# Shaping a minibinder against a Rubrobacteraceae sulfotransferase

One leucine stands out on the target, a sulfotransferase from Rubrobacteraceae. Set in a loop, it offers its side chain for packing and its backbone for hydrogen bonding, within a patch of other leucines bordered by arginines.

Target sequence: MALVPARLDALLLRDRRRGCTARPYGGPPEGRRRDPPRLRDVVVYPPLVGDRLGRLLGGLHLDLARGDHRRTVFLAGTGRSGTTWLSGLVNHDRLYRNVFEPFHPGKVGALRGFRSKQYLRPDDRREEFLYPARRVLSGEVRSFWTDRGGALLARRRLVKDVRANLMLGWMADNFPGMPIVLLVRHPGAVVSSRLALEWRDNLDETMEQKELVEDHLLPMEAEILASTEPFERHLFLWCIDNYVPLKQFRPGGLHLCFYENLLLDPETELRRLFGFIGRDFDEGVLRRIGRPSPTSRRETRGDHDAEGWGRGTTGRQLERASEILGLFGLDRVYGEGATPDPSGARALMATGSA

Starting binder, a helical protein of 83 residues: MTEREQGQILFNLMWAEIKKYPNSLADFYDIMDAPDSEERFKDVIFQLLDQIYIFLGIPFTDEEKERIAKILYEIAMEFYLSQ

This is the structural model for those sequences.
Amino acid sequence: MALVPARLDALLLRDRRRGCTARPYGGPPEGRRRDPPRLRDVVVYPPLVGDRLGRLLGGLHLDLARGDHRRTVFLAGTGRSGTTWLSGLVNHDRLYRNVFEPFHPGKVGALRGFRSKQYLRPDDRREEFLYPARRVLSGEVRSFWTDRGGALLARRRLVKDVRANLMLGWMADNFPGMPIVLLVRHPGAVVSSRLALEWRDNLDETMEQKELVEDHLLPMEAEILASTEPFERHLFLWCIDNYVPLKQFRPGGLHLCFYENLLLDPETELRRLFGFIGRDFDEGVLRRIGRPSPTSRRETRGDHDAEGWGRGTTGRQLERASEILGLFGLDRVYGEGATPDPSGARALMATGSA
Amino acid sequence: MTEREQGQILFNLMWAEIKKYPNSLADFYDIMDAPDSEERFKDVIFQLLDQIYIFLGIPFTDEEKERIAKILYEIAMEFYLSQ
Repeated sequence: MALVPARLDALLLRDRRRGCTARPYGGPPEGRRRDPPRLRDVVVYPPLVGDRLGRLLGGLHLDLARGDHRRTVFLAGTGRSGTTWLSGLVNHDRLYRNVFEPFHPGKVGALRGFRSKQYLRPDDRREEFLYPARRVLSGEVRSFWTDRGGALLARRRLVKDVRANLMLGWMADNFPGMPIVLLVRHPGAVVSSRLALEWRDNLDETMEQKELVEDHLLPMEAEILASTEPFERHLFLWCIDNYVPLKQFRPGGLHLCFYENLLLDPETELRRLFGFIGRDFDEGVLRRIGRPSPTSRRETRGDHDAEGWGRGTTGRQLERASEILGLFGLDRVYGEGATPDPSGARALMATGSA
Repeated sequence: MTEREQGQILFNLMWAEIKKYPNSLADFYDIMDAPDSEERFKDVIFQLLDQIYIFLGIPFTDEEKERIAKILYEIAMEFYLSQ
């Protein structure tokens, strides 16, 4: 009882700024049982804690649906496909707790056992993966990385992640009732953006996953392993990330969304998306579309002139791109033009009962 | 400051964020209007205190969490009933 007033008072201090920056913690670890910090660590908090509390409250959500993964919409897409933009459209009215990139193993301690591009077979039941994923998808994981601005109280979750494409079949099988949306963007735009941002590729680490190779990549393995040019390596990663979920899902088993079609006919595409995730279409989202700038996306630094292969792509690179896409049958989705063919994607999709 | 005064300040900070968005506001009213409002509100406060521990390093015992949640519930209910 006596400690509650002192601790709450420390939280609510409104002292003027004095340049005191001493901080006992950067954020304690999450996801294992630990003793609380010692009392001396609590007592030394700086006089600016009240300002930090105000900023914290403005940037987090209190989840009213903990324990229920069916209150989650999962938005997936390989990095640079526009998933952050689309998550903003889905959450235009702040209905969702915004869960940002929870499957980042370097940023979310509970997911430390996952690879950056983790593959899991749909029927994999290992608790070393299921337990952390269940905690994420049911709203039990919180961190400074994942909890990004929005309404303080929320009954639904929107999880957006660029590292989960190879786990979507696994998620659908282990977490039924969670809608999964896959955003796909032109490979030229994605590769161009990654090269302009000087992204390190993780192709070698991705190919170390024996089950991934055995299940999906044996016909392409030699070509993938022989690749040395950054353009080709990023294109292989784009192909792997989009090929695997297409092979694992029947049409309608996830919502397949194309970035270019969202730009060309946003109302039609968003009505389909909102219908899939169980929401009435809200015309308020159209006001958000009327404000986007194609060139002002903060993550995009690449120069590509036509939403295609980009101005700096050589004729040799275009020939290689056609060959690489052809290895996966993805040339049926993105041919010479800048726009996708959804029927080409459906032709790749699973035809079985599940 | 008294515990009640501290609780009022914390509730006012929370309310400033809740009222920003119609869905969050509706969720607050649904919590307070429910027959089990105290249990639902306590869950919200426990989540808040867990976040304070994670990001600001300020731990609370279970007894402290219960006490804080009770104080804040009384404040929130008085506010709700005055609307």

All structures and binding effects here are model predictions, and experiments might show otherwise. Mutations are always in the binder, and each variant is built from and compared with the reference, the best design so far.

## Helix 3 and the surrounding contacts

What does M1R+Q47H do?

Result: Predicted affinity decreases sharply. Binder M1 only grazes the target, whereas Q47 in helix 3 hydrogen-bonds to target R142 and the D63 backbone. Histidine may not reproduce those bonds, but the variant cannot be placed reliably and neither mutation is isolated.

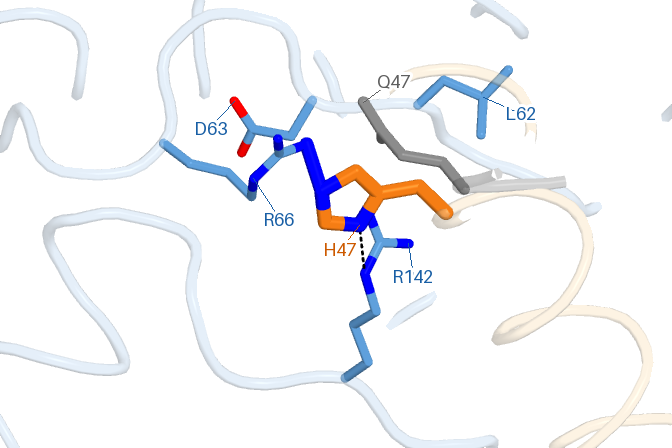
Q47H, with the old side chain gray, the new one orange, and target L62, D63, R66 and R142 blue. Each close-up shows one of several predicted models, with close polar atoms joined by dashes; a bond that most other predictions lack is treated as absent in the text.

How does E3H+I52N fare?

Result: It scores far below the reference, with an uncertain pose. Binder E3 originally rests on target P5, and I52 against target L11 and L53. Polar asparagine probably suits those leucines poorly, though E3H may contribute.

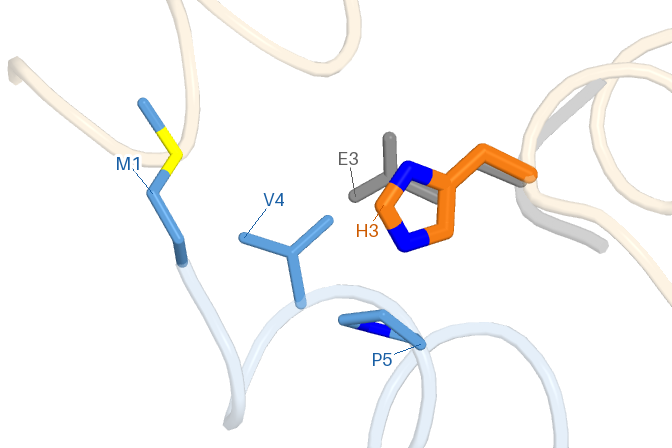
E3H, overlaid on the earlier pose, near target M1, V4 and P5.

What follows from N23Q+S24M?

Result: The predicted loss is large, and no dependable pose emerges. In helix 2, N23 and S24 hydrogen-bond to the target backbone at D93 and L153, respectively. Longer side chains may not fit, and methionine lacks serine's hydroxyl.

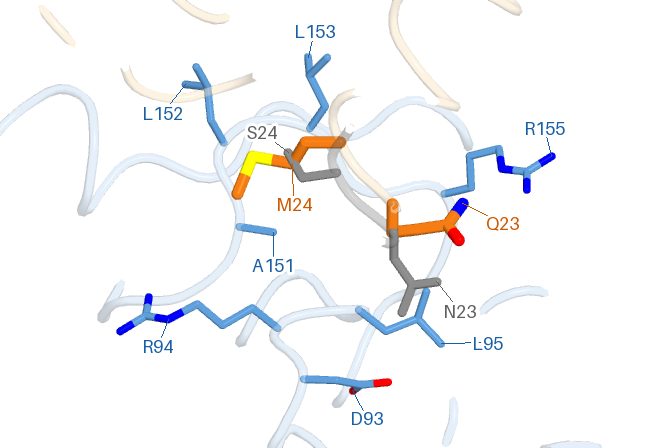
N23Q+S24M near target D93, L95 and L153.

What about Q47R+L48E?

Result: The modelled interface deteriorates severely, leaving the binder's placement unclear. Both original residues lie against target L62. The mutations plausibly crowd that leucine with charges while bringing an arginine near target R66 and R142.

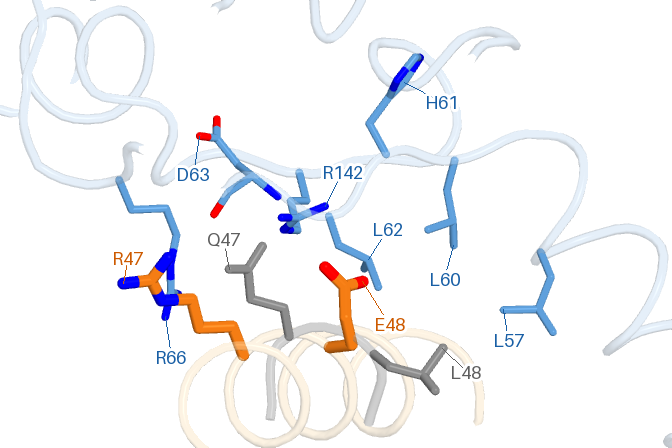
Q47R+L48E, overlaid on the earlier pose, near target L62, D63, R66 and R142.

## The flanks of the interface

Does R67E make a difference?

Result: Predicted affinity is essentially unchanged. This helix 4 position only brushes the target's N-terminus with either charge, which may explain its indifference. Elsewhere, binder D30 gains packing with target R155, while binder I9 leaves target L12.

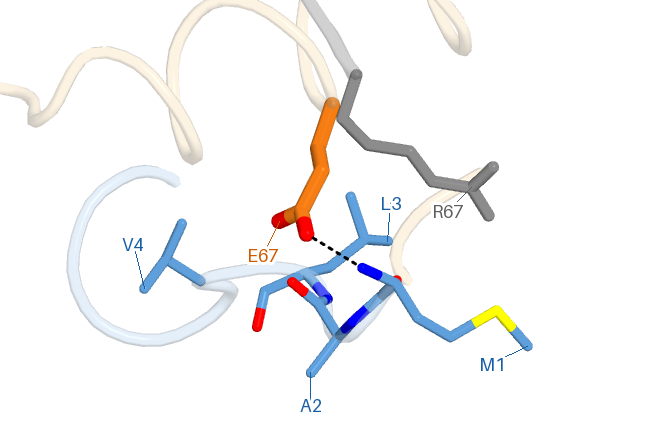
R67E beside target M1 through V4.

What happens with Y21P?

Result: The variant scores far below the reference and has no reliable pose. Binder Y21, in the loop before helix 2, lies against target R94 and A151. Proline restricts the backbone and may distort this loop.

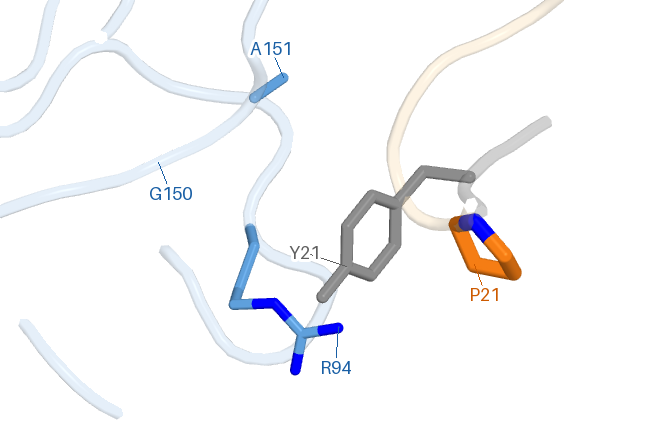
Y21P near target R94, G150 and A151.

How does L56M compare?

Result: It scores about level, so the starting design remains the reference. At the end of helix 3, methionine keeps the contact with target L56 and exchanges target R52 for L11. Either hydrophobic side chain seems to serve.

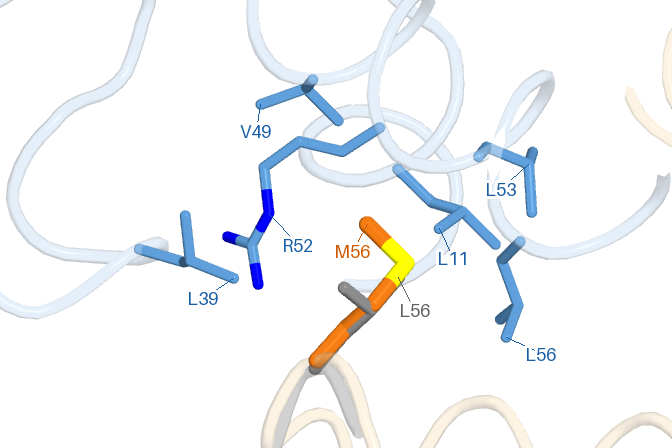
Binder L56M among target L11, R52, L53 and L56.

## Helix 2 and accompanying positions

What does D27L bring?

Result: Predicted affinity increases, and this variant becomes the reference. Leucine gives up aspartate's salt bridge to target R155 but packs against that arginine and target A154, retaining target L64 and L153. The pose shifts, and binder M14 reaches target L152. Broader nonpolar packing apparently outweighs the charge pair.

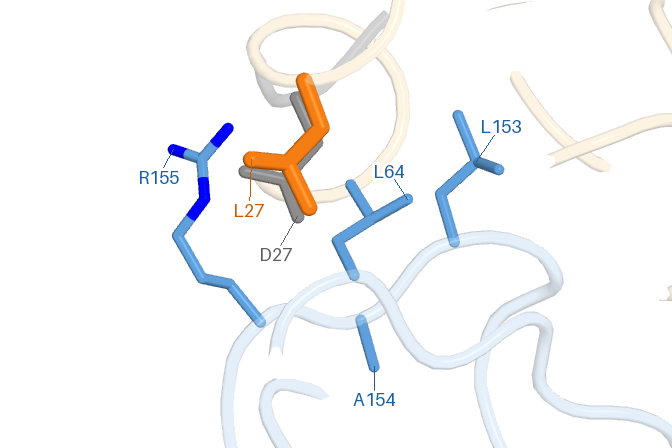
D27L among target L64, L153, A154 and R155.

Where does I31L+R67E land?

Result: It lands below the reference in predicted affinity. Binder I31 touches target L64, but its replacement finds no steady partner in the shifted pose, while E67 settles against target V4. Since R67E alone is neutral earlier, the altered branching at position 31 is the likelier cause.

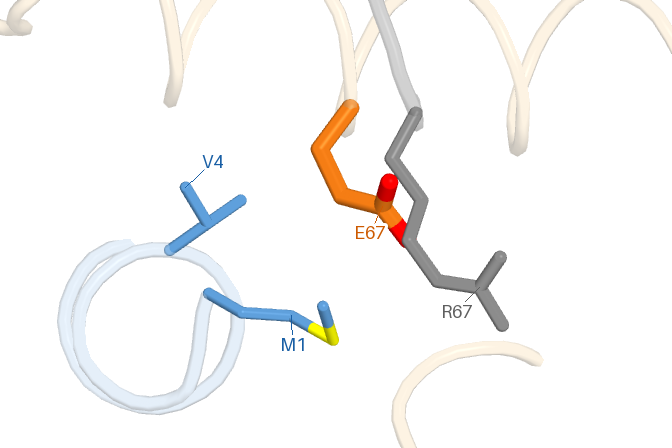
R67E near target M1 and V4.

What is the effect of D30E+R67K?

Result: There is no clear predicted gain or loss, and the reference stays. Binder E30 preserves the salt bridge to target R155, and position 67 remains peripheral. Conserving both charges seems tolerable, although the pose shifts and binder L48 leaves target L62.

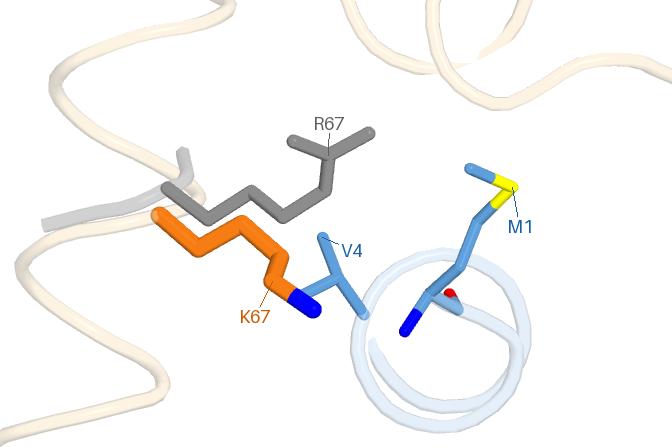
R67K near target M1 and V4.

## Around the target's arginines

How does Q51R+F60M perform?

Result: Predicted affinity decreases steeply, with no trustworthy pose. Binder Q51 lies against target L60 and R142, while binder loop residue F60 skims target R7. An arginine at 51 could crowd or repel R142, though F60M cannot be excluded.

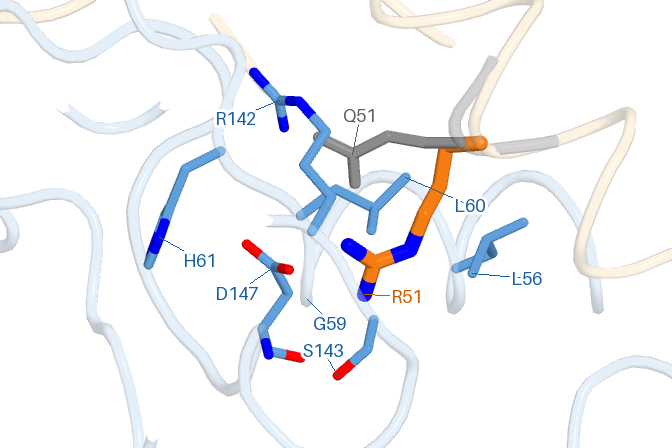
Q51R, overlaid on the earlier pose, near target L60, R142 and D147.

What comes of L27N+D43E?

Result: The modelled interface deteriorates. Binder N27 hydrogen-bonds to target R155 and the L153 backbone but loses packing against L153 and A154. Binder position 43 loses its salt bridge to target R66, and the shifted pose sheds contacts with target A151 and L152. The new bonds apparently cannot offset these combined losses.

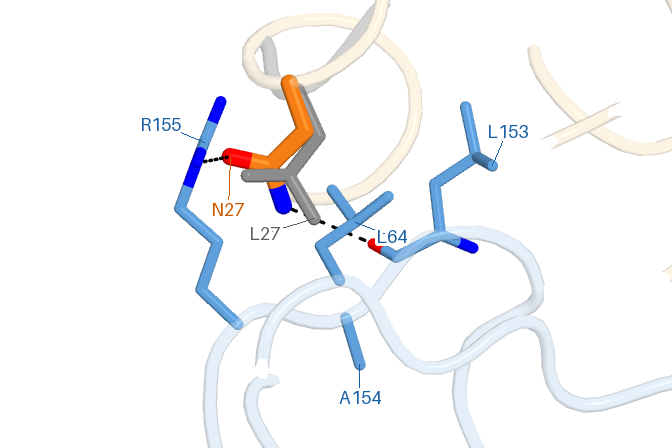
L27N, with the old binder overlaid on the new pose, near target L64, L153, A154 and R155.

And Q51A+R67E?

Result: The predicted gain is large, and both mutations join D27L in the reference. Alanine keeps the contact with target L60 but leaves R142, while binder E67 has no steady partner. As the pose shifts, binder F55 reaches target R142, binder V44 meets target L62, and binder N23 regains its bond to the target D93 backbone. Binder R40 also moves away from the like charge of target R155.

A smaller residue at 51 may let helix 3 seat better. The earlier neutrality of R67E supports that reading, but Q51A is never tested alone.

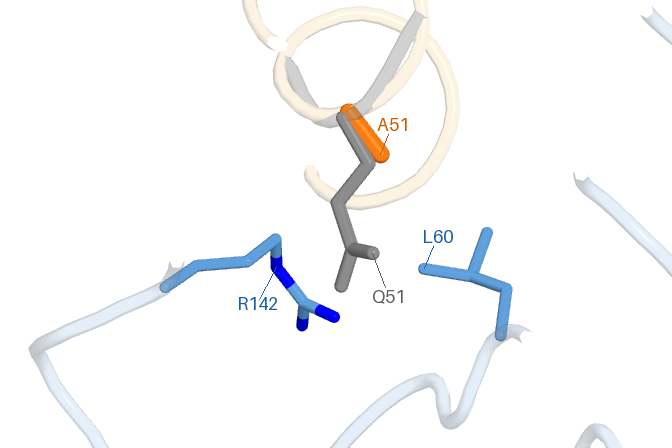
Q51A, with the old binder overlaid on the new pose, near target L60 and R142.

## The loop before helix 2 and the middle of helix 3

What does Y21N+E63K change?

Result: Predicted affinity holds about steady, and the reference is kept. Asparagine replaces tyrosine's packing against target R94 with a hydrogen bond to its backbone, still touching target A151. Binder S24 gains contacts with target L152 and L153, while binder position 63 stays uninvolved. An aromatic ring at 21 thus appears dispensable.

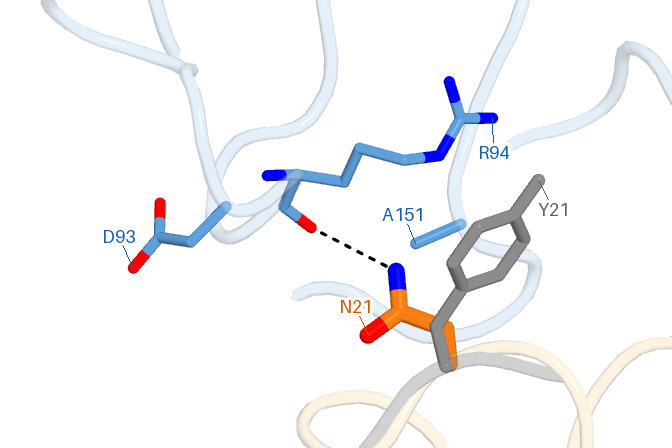
Y21N, with the old binder overlaid on the new pose, near target D93, R94 and A151.

How does Q47D+I54V turn out?

Result: It scores below the reference. Binder D47 retains the bond to the target D63 backbone and forms salt bridges with target R66 and R142, while position 54 still touches R142. The cost may lie elsewhere: binder V44 loses target L153, and binder R40 again approaches target R155.

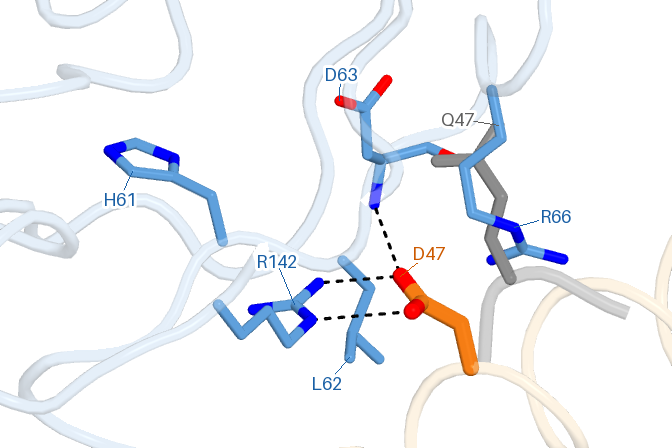
Q47D among target L62, D63, R66 and R142.

What does Y21L+N23K yield?

Result: It yields a large predicted loss. Leucine preserves packing with target R94 and A151. Lysine touches target D93 and L95 but lacks asparagine's hydrogen bond to the D93 backbone. That bond is a plausible cause, though the two mutations are not separated.

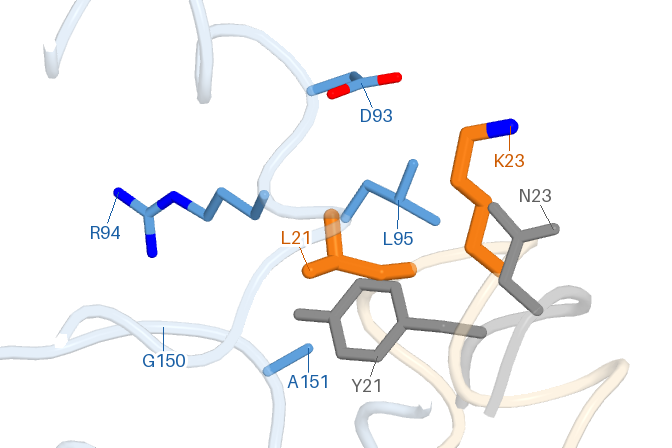
Y21L+N23K near target D93, R94, L95 and A151.

How does the interface respond to L10F+Q47Y?

Result: The modelled interface deteriorates greatly, and the pose is unresolved. Binder L10 only just reaches target L53, while Q47 bonds to target D63 and R142. Either new ring could crowd the interface, and tyrosine probably cannot mimic glutamine's amide.

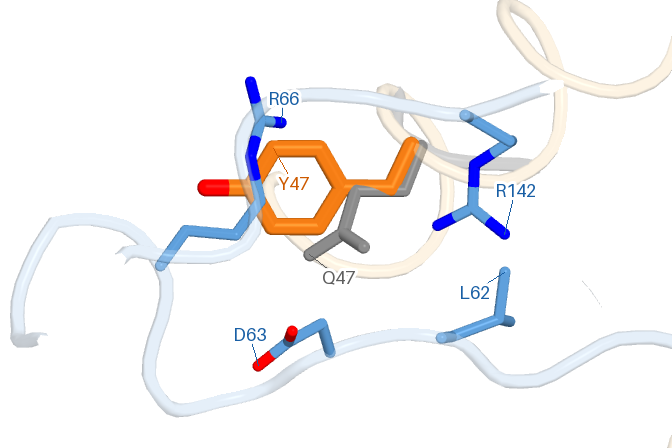
Q47Y, overlaid on the earlier pose, near target L62, D63, R66 and R142.

## The whole interface

The best design carries D27L+Q51A+R67E. It scores far above the start, and its interface is predicted with confidence.

Final sequence: MTEREQGQILFNLMWAEIKKYPNSLALFYDIMDAPDSEERFKDVIFQLLDAIYIFLGIPFTDEEKEEIAKILYEIAMEFYLSQ

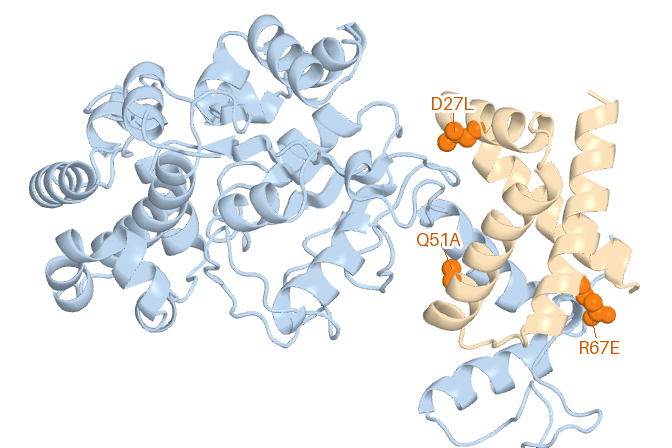
The final complex, with the target pale blue, the binder pale orange and the mutated side chains as orange spheres.

The predictions favor a hydrophobic face over the target's leucines. Binder M14, I18, L27, I31 and V44 cover the patch formed by target L62, L64, L152 and L153, while binder L13, I52, F55 and L56 gather around target L53 and L56. Leucine at binder position 27 has the most direct support, and a small residue at 51 is probably preferred. Binder position 56 tolerates methionine, and 67 accepts either charge.

Among the binder's polar contacts, the predictions favor keeping N23, S24 and Q47, which hydrogen-bond to the target backbone, along with an acidic residue at 30 and aspartate at 43. They argue against proline at 21 and, less certainly because the mutations come in pairs, against longer side chains at 23 and 24, leucine at 31, arginine at 51, and polar residues at 48 and 52. Extra salt bridges or hydrogen bonds bring no predicted gain here when nonpolar packing is lost along with them.